# Reading a nanobody interface on a Paenibacillus VOC domain-containing protein

The target is a VOC domain-containing protein from Paenibacillus.

Target sequence: MMNEKEATLIKPELGGYFLYVRDLKKAIQMYCSLFEFPVKEEEVLFGHLYFMPNGIIIDSNDMEGRPIPEWLPVSLKLSTTDINTAFNYVQELGFNIVYGIDRSPIVSWFLFKDPDGNTLMMCEDHK

Starting binder, a nanobody numbered sequentially along the chain: DVQLQASGGGSVQAGGSLRLSCVASQNIADFILIGWYRQVPGSQRERVALIVTGSIEYAGSVEGRFTISRDNAKNSIYLQMNNLKPEDSAVYYCRAWRNREYWGQGTQVTVSS

Backbone model:
């Protein structure tokens, strides 16, 4: 049986994804609502880190005073079972639509962004 | 998938010591966050001691009395609890985080007067 030290130099599994934000409290509320996680503000670490259960690390370190980019490429892809409901839901939570729903036989998707300019894709895969 | 198995709880008199262990089903060397939480029935789960990217944080109520450590060769996380008080009585849970969070099943600590 191969031990883990001999498997690979760089592990292929991601350790986490840093999502940089300016207003940590607001971002925690928005993203916990998006993923339907309970908000546990007492679990903020070192004044700037919040570890979500799904692999996202919300981080406000060194973000204060940085200008919000006019444009950013997509950095995260999310999945939904109902693109129309998700489209309305993200707007109710305070996200802004960047590109409205595009529908095809294989996939339906839209782009949206948070107040910090982080751009996300929401996808519904069809068979 | 990572499984965590907590053990080492029990009953002890105030002033006593216990050592909790949590064994992971795989190597824990690259976990960003590892540590211990505790919960009294009817209350929210609270942080006790964490290691986050090499930094250690203790709850103020346990600082100086509890020590978190790990042994990567044994895939284990430990909590040494000294000078125990009745208010330390709780179910203690280990937590690990790498691309998602993982929790152990808990181990009961009961400190009597």
């Amino acid at each position: 049986m191969m031990n883990e030290k001999e498997a690979t130099l760089i592990k292929p599994e991601l350790g986490g994804y840093f999502l940089y934000v300016r207003d940590l409290k607001k971002a925690i509320q928005m993203y916990c609502s998006l993923f339907e996680f309970p908000v546990k503000e007492e679990e903020v670490l070192f004044g700037h880190l919040y570890f979500m259960p799904n692999g996202i690390i919300i981080d406000s370190n060194d973000m204060e005073g940085r200008p919000i980019p006019e444009w950013l490429p997509v950095s995260l892809k999310l999945s939904t079972t109902d693109i129309n409901t998700a489209f309305n839901y993200v707007q109710e939570l305070g996200f802004n639509i960047v590109y409205g729903i595009d529908r095809s036989p294989i996939v339906s998707w839209f782009l949206f962004k948070d107040p910090d300019g982080n751009t996300l894709m929401m996808c519904e895969d069809h068979k | 998938d990572v499984q965590l198995q907590a053990s080492g709880g029990g009953s002890v008199q105030a002033g006593g010591s216990l050592r909790l262990s949590c064994v992971a089903s795989q190597n824990i060397a690259d976990f960003i966050l590892i540590g211990w939480y505790r919960q009294v029935p009817g209350s929210q789960r609270e942080r006790v001691a964490l290691i986050v990217t090499g930094s250690i944080e203790y709850a103020g109520s346990v600082e100086g009395r509890f020590t978190i450590s790990r042994d990567n060769a044994k895939n284990s996380i430990y909590l040494q609890m000294n000078n125990l008080k009745p208010e330390d009585s709780a179910v203690y849970y280990c937590r690990a985080w790498r691309n998602r969070e993982y929790w152990g099943q808990g181990t009961q600590v009961t400190v009597s007067s």

Every structure and every outcome below is computed, not measured: a change in binding means a change in how favorably a structure prediction model judged the interface.

## CDR1, CDR2 and the base of CDR3

Trial 1 combined D30E in CDR1 with S55H in CDR2. The pair ranked worse than the starting design, which remained the parent sequence. D30 had formed a salt bridge with the target's K11, and S55 had packed against the target's F46. Glutamate keeps the negative charge but is longer, and histidine is much larger than serine. The model placed neither new side chain reliably, so the contacts can't say which swap hurt.

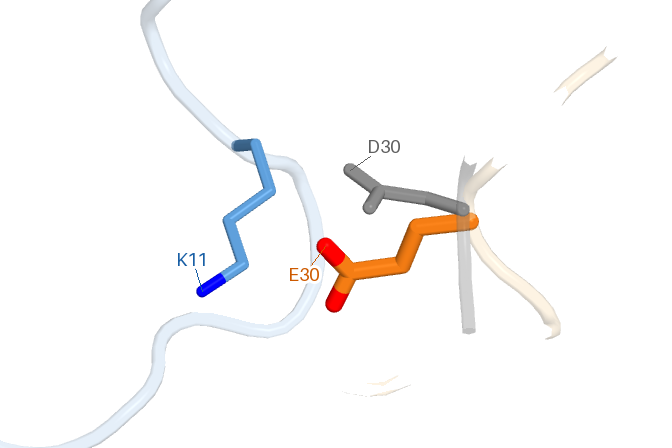
Close-up of D30E near the target's K11, with the old side chain in gray, the new one in orange and the target in blue. Throughout, dashed lines are the polar contacts of just the one model drawn; the text counts only contacts that most of the models share.

Trial 2 made one swap in CDR2, L50F. It ranked better and became the parent sequence. L50 had packed on the target's L45, a loop residue; F50 covered both L45 and its neighbor F46. The likely reason is that a larger nonpolar side chain offered more surface to these nonpolar residues. Elsewhere, the binder's L33 also reached L45, and its E57 hydrogen-bonded to the backbone of F46, while E101 lost a backbone-to-backbone hydrogen bond with P53.

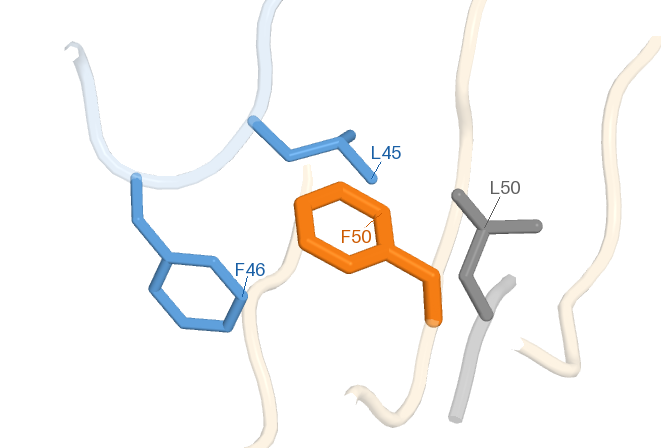
Close-up of L50F beside the target's L45 and F46.

Trial 3 changed two CDR3 residues, R95V and W97I. The double swap ranked far worse and was dropped. In the parent sequence, R95 hydrogen-bonded to the backbone of the target's F51. W97 packed on G16, F51, G55 and I57, and its side chain also hydrogen-bonded to the backbone of M52. Neither valine nor isoleucine has a side chain that can hydrogen-bond, which probably contributed, but the new positions were too uncertain to read and the two losses can't be separated.

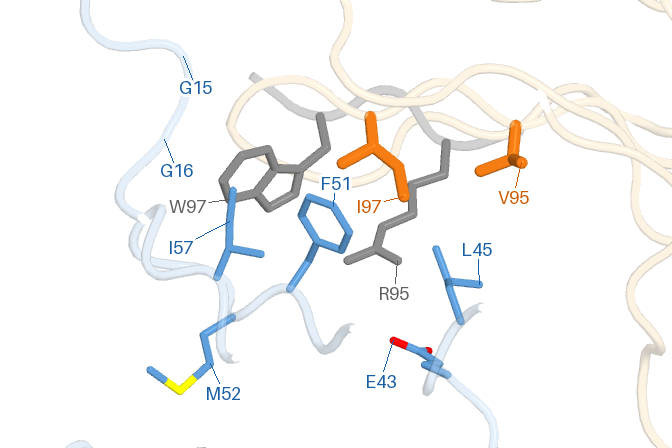
Close-up of W97I and R95V, with target residues including E43, F51, M52 and I57.

## The H48 side and the K11 side

Trial 4 paired S55R in CDR2 with R100G in CDR3. This was a better predicted binder and became the parent sequence. R55 kept the packing on F46 and added a hydrogen bond to the target's H48, plausibly because arginine is longer and more polar than serine. Position 100 only grazed P53 and G55, before and after. The binder's Y37, a framework residue, also came to pack on the target's E43. The two swaps were not tested apart.

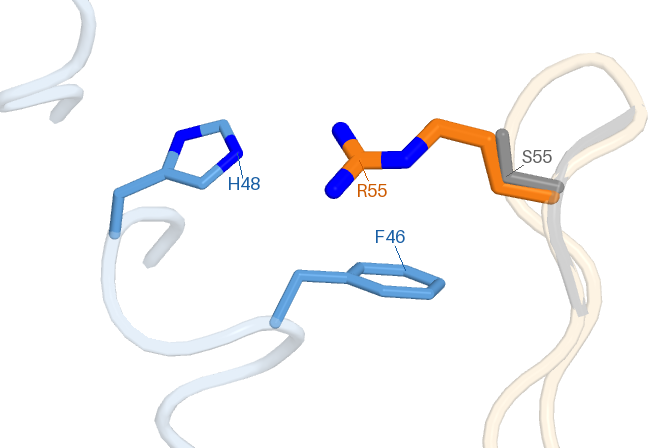
Close-up of S55R beside the target's F46 and H48.

Trial 5 brought together D30Y, R55V and E101V, one swap in each CDR. It ranked far worse, and the parent sequence stayed. At stake were D30's salt bridge with K11, R55's contacts with F46 and H48, and E101's packing on P53. Tyrosine and valine carry no charge, so the loss of the partner for K11 may be part of the explanation. None of the new side chains was placed with confidence, so the blame can't be divided.

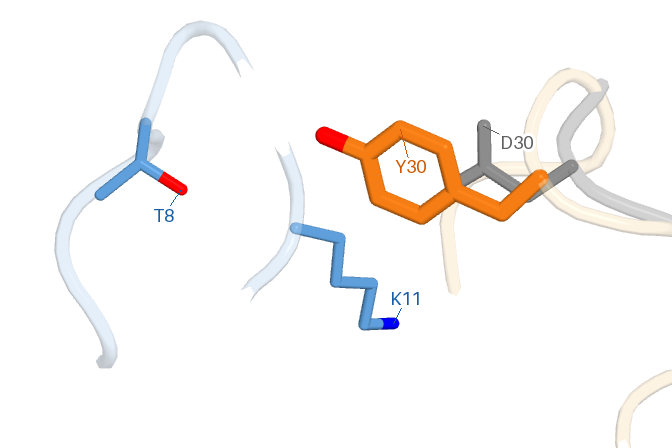
Close-up of D30Y near the target's T8 and K11.

Trial 6 tried I32L and I34M, both in CDR1. Together they made a poorer predicted binder, and neither was kept. I32 had packed on the target's G15 and F51; L32 held only F51. Position 34 had no steady contact with the target in either version. Meanwhile R47 gained packing on L45 and R95 gained a salt bridge with E43, so the contacts don't clearly account for the drop.

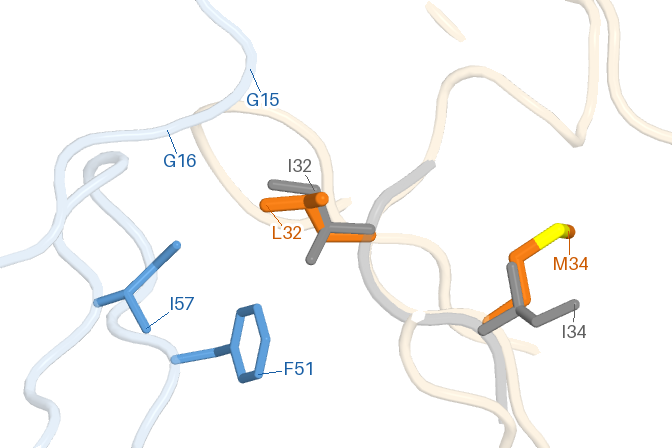
Close-up of I32L and I34M, with the target's G15, G16, F51 and I57.

## The L45–F46 stretch and P53

Trial 7 joined F50K and I56F in CDR2 to R98K in CDR3. The trio ranked far worse and was set aside. Before the change, F50 packed on L45, I56 just brushed F46, and R98 packed on G15 in a target loop. Putting a charged lysine where a nonpolar side chain had faced L45 is a plausible cause. Still, all three new side chains lacked a dependable position, and the swaps were never separated.

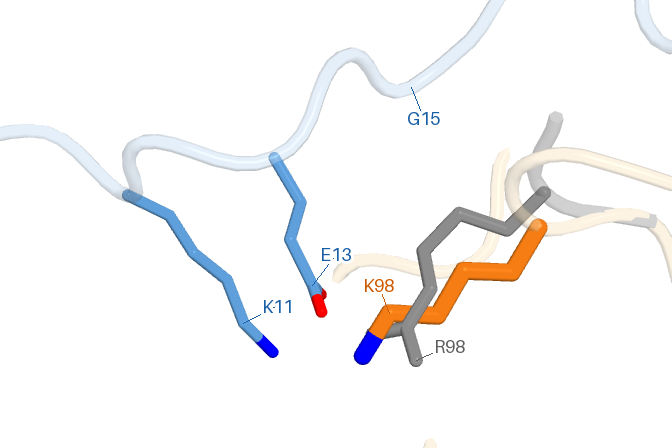
Close-up of R98K laid onto the earlier design's pose, near the target's K11, E13 and G15.

Trial 8 tested T53G in CDR2 with E101D in CDR3. It ranked level with the parent sequence, which was retained. T53 had no steady target contact, and neither did G53. D101 packed on P53 just as E101 had. Aspartate is shorter than glutamate but has the same charge, which fits the lack of change.

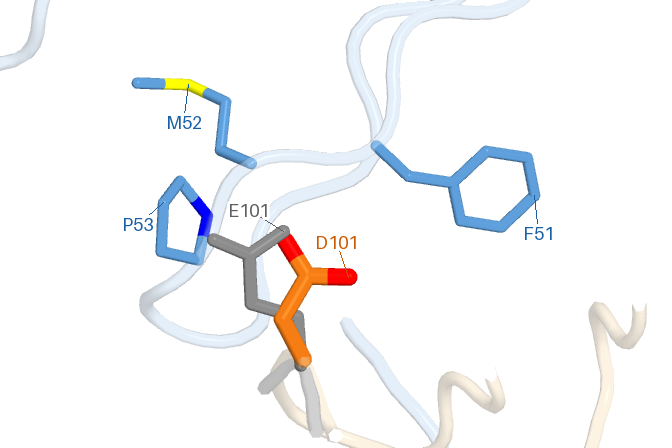
Close-up of E101D beside the target's F51, M52 and P53.

Trial 9 combined I34M in CDR1 with F50V and G54D in CDR2. It ranked better and became the parent sequence. V50 still packed on L45, so this contact remained nonpolar despite the smaller side chain. Positions 34 and 54 had no steady target contact before or after. Around them, L33 let go of L45, R47 took up packing there, and R95 formed a salt bridge with the target's E43. Those shifts may have helped, but no single swap can claim the gain.

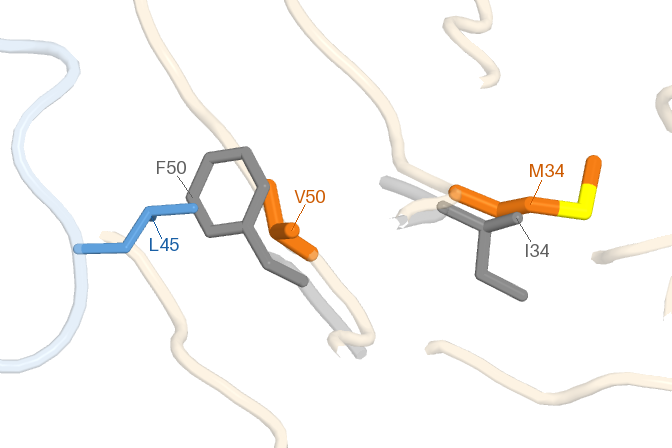
Close-up of F50V and I34M, with the target's L45.

## The G15 loop and F51

Trial 10 put I56N in CDR2 together with N99E and G100S in CDR3. The result ranked far worse and was not carried forward. I56 had lightly touched F46, N99 had shared a backbone-to-backbone hydrogen bond with G15, and G100 had skimmed M52, P53, N54 and G55. Glutamate brought a negative charge to a position that had none, one possible problem. With no trustworthy placement for any new side chain, the cause stays open.

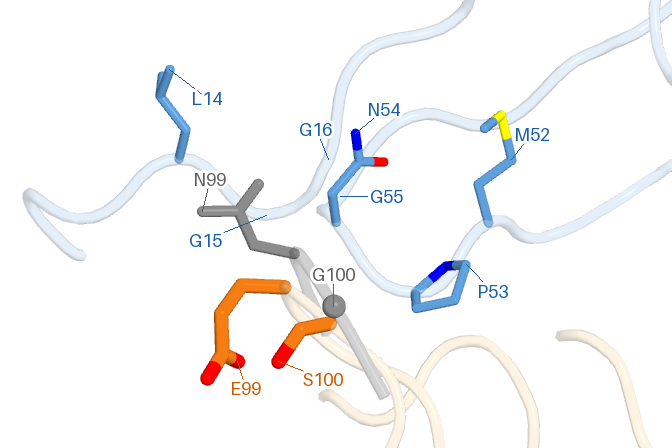
Close-up of N99E and G100S, with target residues including L14, G15, P53 and G55.

Trial 11 changed L33V in CDR1 and R98S in CDR3. It was a far poorer predicted binder, so the parent sequence held. V33 still packed on F51, as L33 had. R98 had packed on G15, whereas S98 only skimmed it, probably because serine is much shorter. N99 gained packing on G15, but that did not rescue the design. The pair doesn't show how much each swap cost.

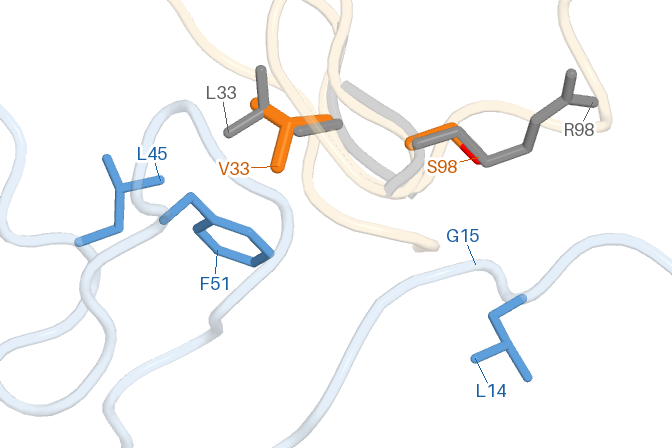
Close-up of R98S and L33V, with the target's L14, G15, L45 and F51.

Trial 12 altered three neighbors in CDR3: W97F, R98Q and N99A. The set ranked worse and was discarded. F97 kept packing on F51, G55 and I57 but lost G16, I56 and the hydrogen bond to the backbone of M52. Phenylalanine is aromatic but smaller than tryptophan, and its side chain can't form that bond, a likely part of the loss. Q98 made only light contact with E13, L14 and G15, while A99 preserved the backbone-to-backbone bond with G15.

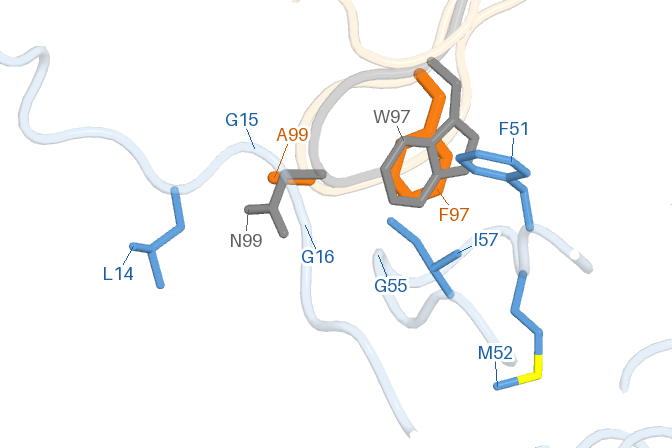
Close-up of W97F and N99A, with target residues including G15, F51, M52 and I57.

## E43, then back across the loops

Trial 13 paired I32L in CDR1 with R95K in CDR3. It ranked better and became the parent sequence. L32 packed on F51 as I32 had. K95 merely grazed E43, giving up R95's salt bridge there and its hydrogen bond to the backbone of F51, while Y37 gained a hydrogen bond to E43. On balance the listed contacts don't explain the improvement, and the swaps were not isolated.

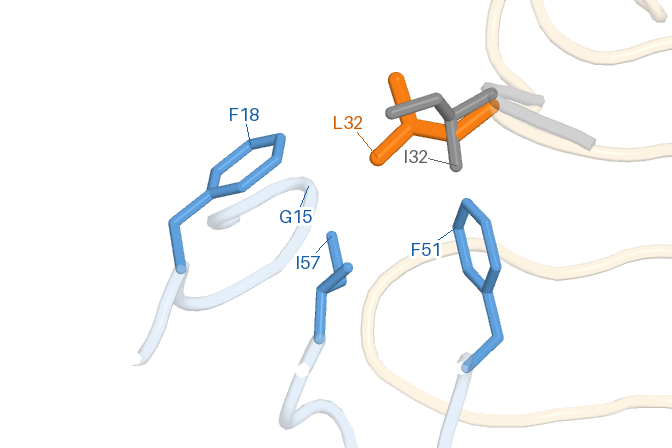
Close-up of I32L, with the target's G15, F18, F51 and I57.

Trial 14 joined R55S in CDR2 to N99G in CDR3. It ranked worse, leaving the parent sequence in place. S55 still packed on F46 but lost the hydrogen bond to H48. G99 kept its backbone-to-backbone bond with G15 but lost N99's packing on L14. Both new residues are smaller, so reduced contact is a reasonable inference, though its source can't be assigned to one position.

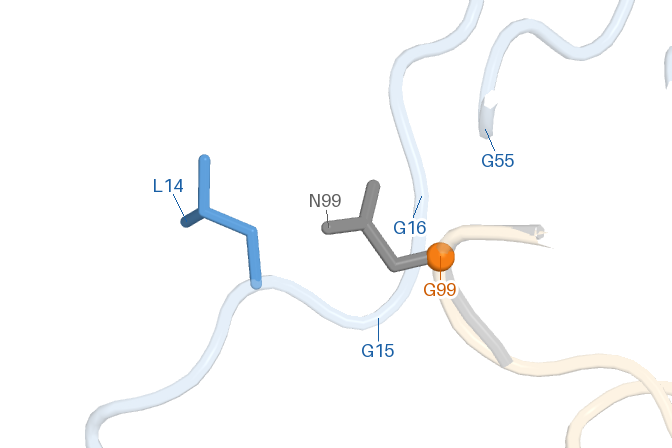
Close-up of N99G, with the target's L14, G15, G16 and G55.

Trial 15 made W97L alone. It ranked far worse and was rejected. L97 packed on F51 and P53 but gave up G16, G55, I57 and the hydrogen bond to the backbone of M52. N99 lost its contacts with L14 and G15, and E101 its backbone-to-backbone bond with P53. New contacts from L32 to I57 and from R47 to E43 did not make up for this. Leucine's smaller, non-aromatic side chain, unable to hydrogen-bond, is the probable reason.

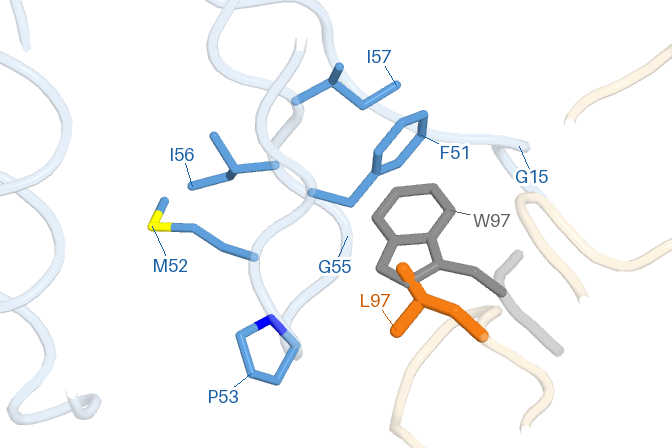
Close-up of W97L, with target residues including F51, M52, P53 and I57.

Trial 16 combined L33V in CDR1 with E57R in CDR2. It ranked far worse, and the parent sequence was unchanged. L33 had packed on F51; E57 had packed on L45 and F46 and hydrogen-bonded to the backbone of F46. Arginine reverses the charge at position 57, which may have mattered, but neither new side chain had a reliable position and the pair was not split.

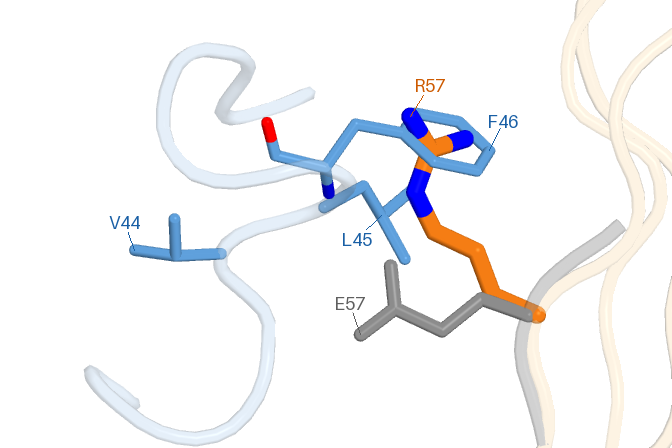
Close-up of E57R laid onto the earlier design's pose, near the target's V44, L45 and F46.

The best design overall was therefore the one from trial 13, which ranked far better than the start. It carries I32L, I34M, L50V, G54D, S55R, R95K and R100G.

Final binder sequence: DVQLQASGGGSVQAGGSLRLSCVASQNIADFLLMGWYRQVPGSQRERVAVIVTDRIEYAGSVEGRFTISRDNAKNSIYLQMNNLKPEDSAVYYCKAWRNGEYWGQGTQVTVSS

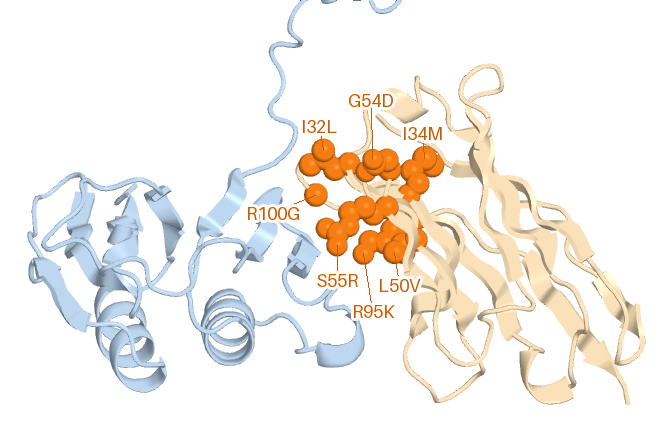
The whole final complex, with the target in pale blue, the binder in pale orange and the side chains that differ from the start as orange spheres.

## What this target wants from a binder

The predictions favor a large aromatic side chain at binder position 97, one that packs around F51, G55 and I57 and hydrogen-bonds to the backbone of M52. This is the firmest lesson: leucine failed to match tryptophan on its own, and isoleucine and phenylalanine lost in combinations.

At position 50, facing L45, they favor a nonpolar residue. Leucine, phenylalanine and valine all packed there, while lysine appeared in a far worse combination. At position 55, arginine is favored for reaching both F46 and H48, though it was always tested alongside other swaps.

The remaining advice is more tentative, because it rests on combined swaps. It favors keeping D30 opposite K11, L33 against F51, E57 beside L45 and F46, and R98 and N99 along the L14–G15 loop. Position 101 seems to tolerate aspartate or glutamate beside P53, but valine there belonged to a far worse set. Position 95 accepted lysine in place of arginine near E43. I32L and I34M lost together yet each appeared in a later gain, so their value seems to depend on the surrounding sequence.

Above all, the predictions advise against shrinking W97, and they give reason for caution about placing a positive charge against L45 or removing the negative charge that faces K11.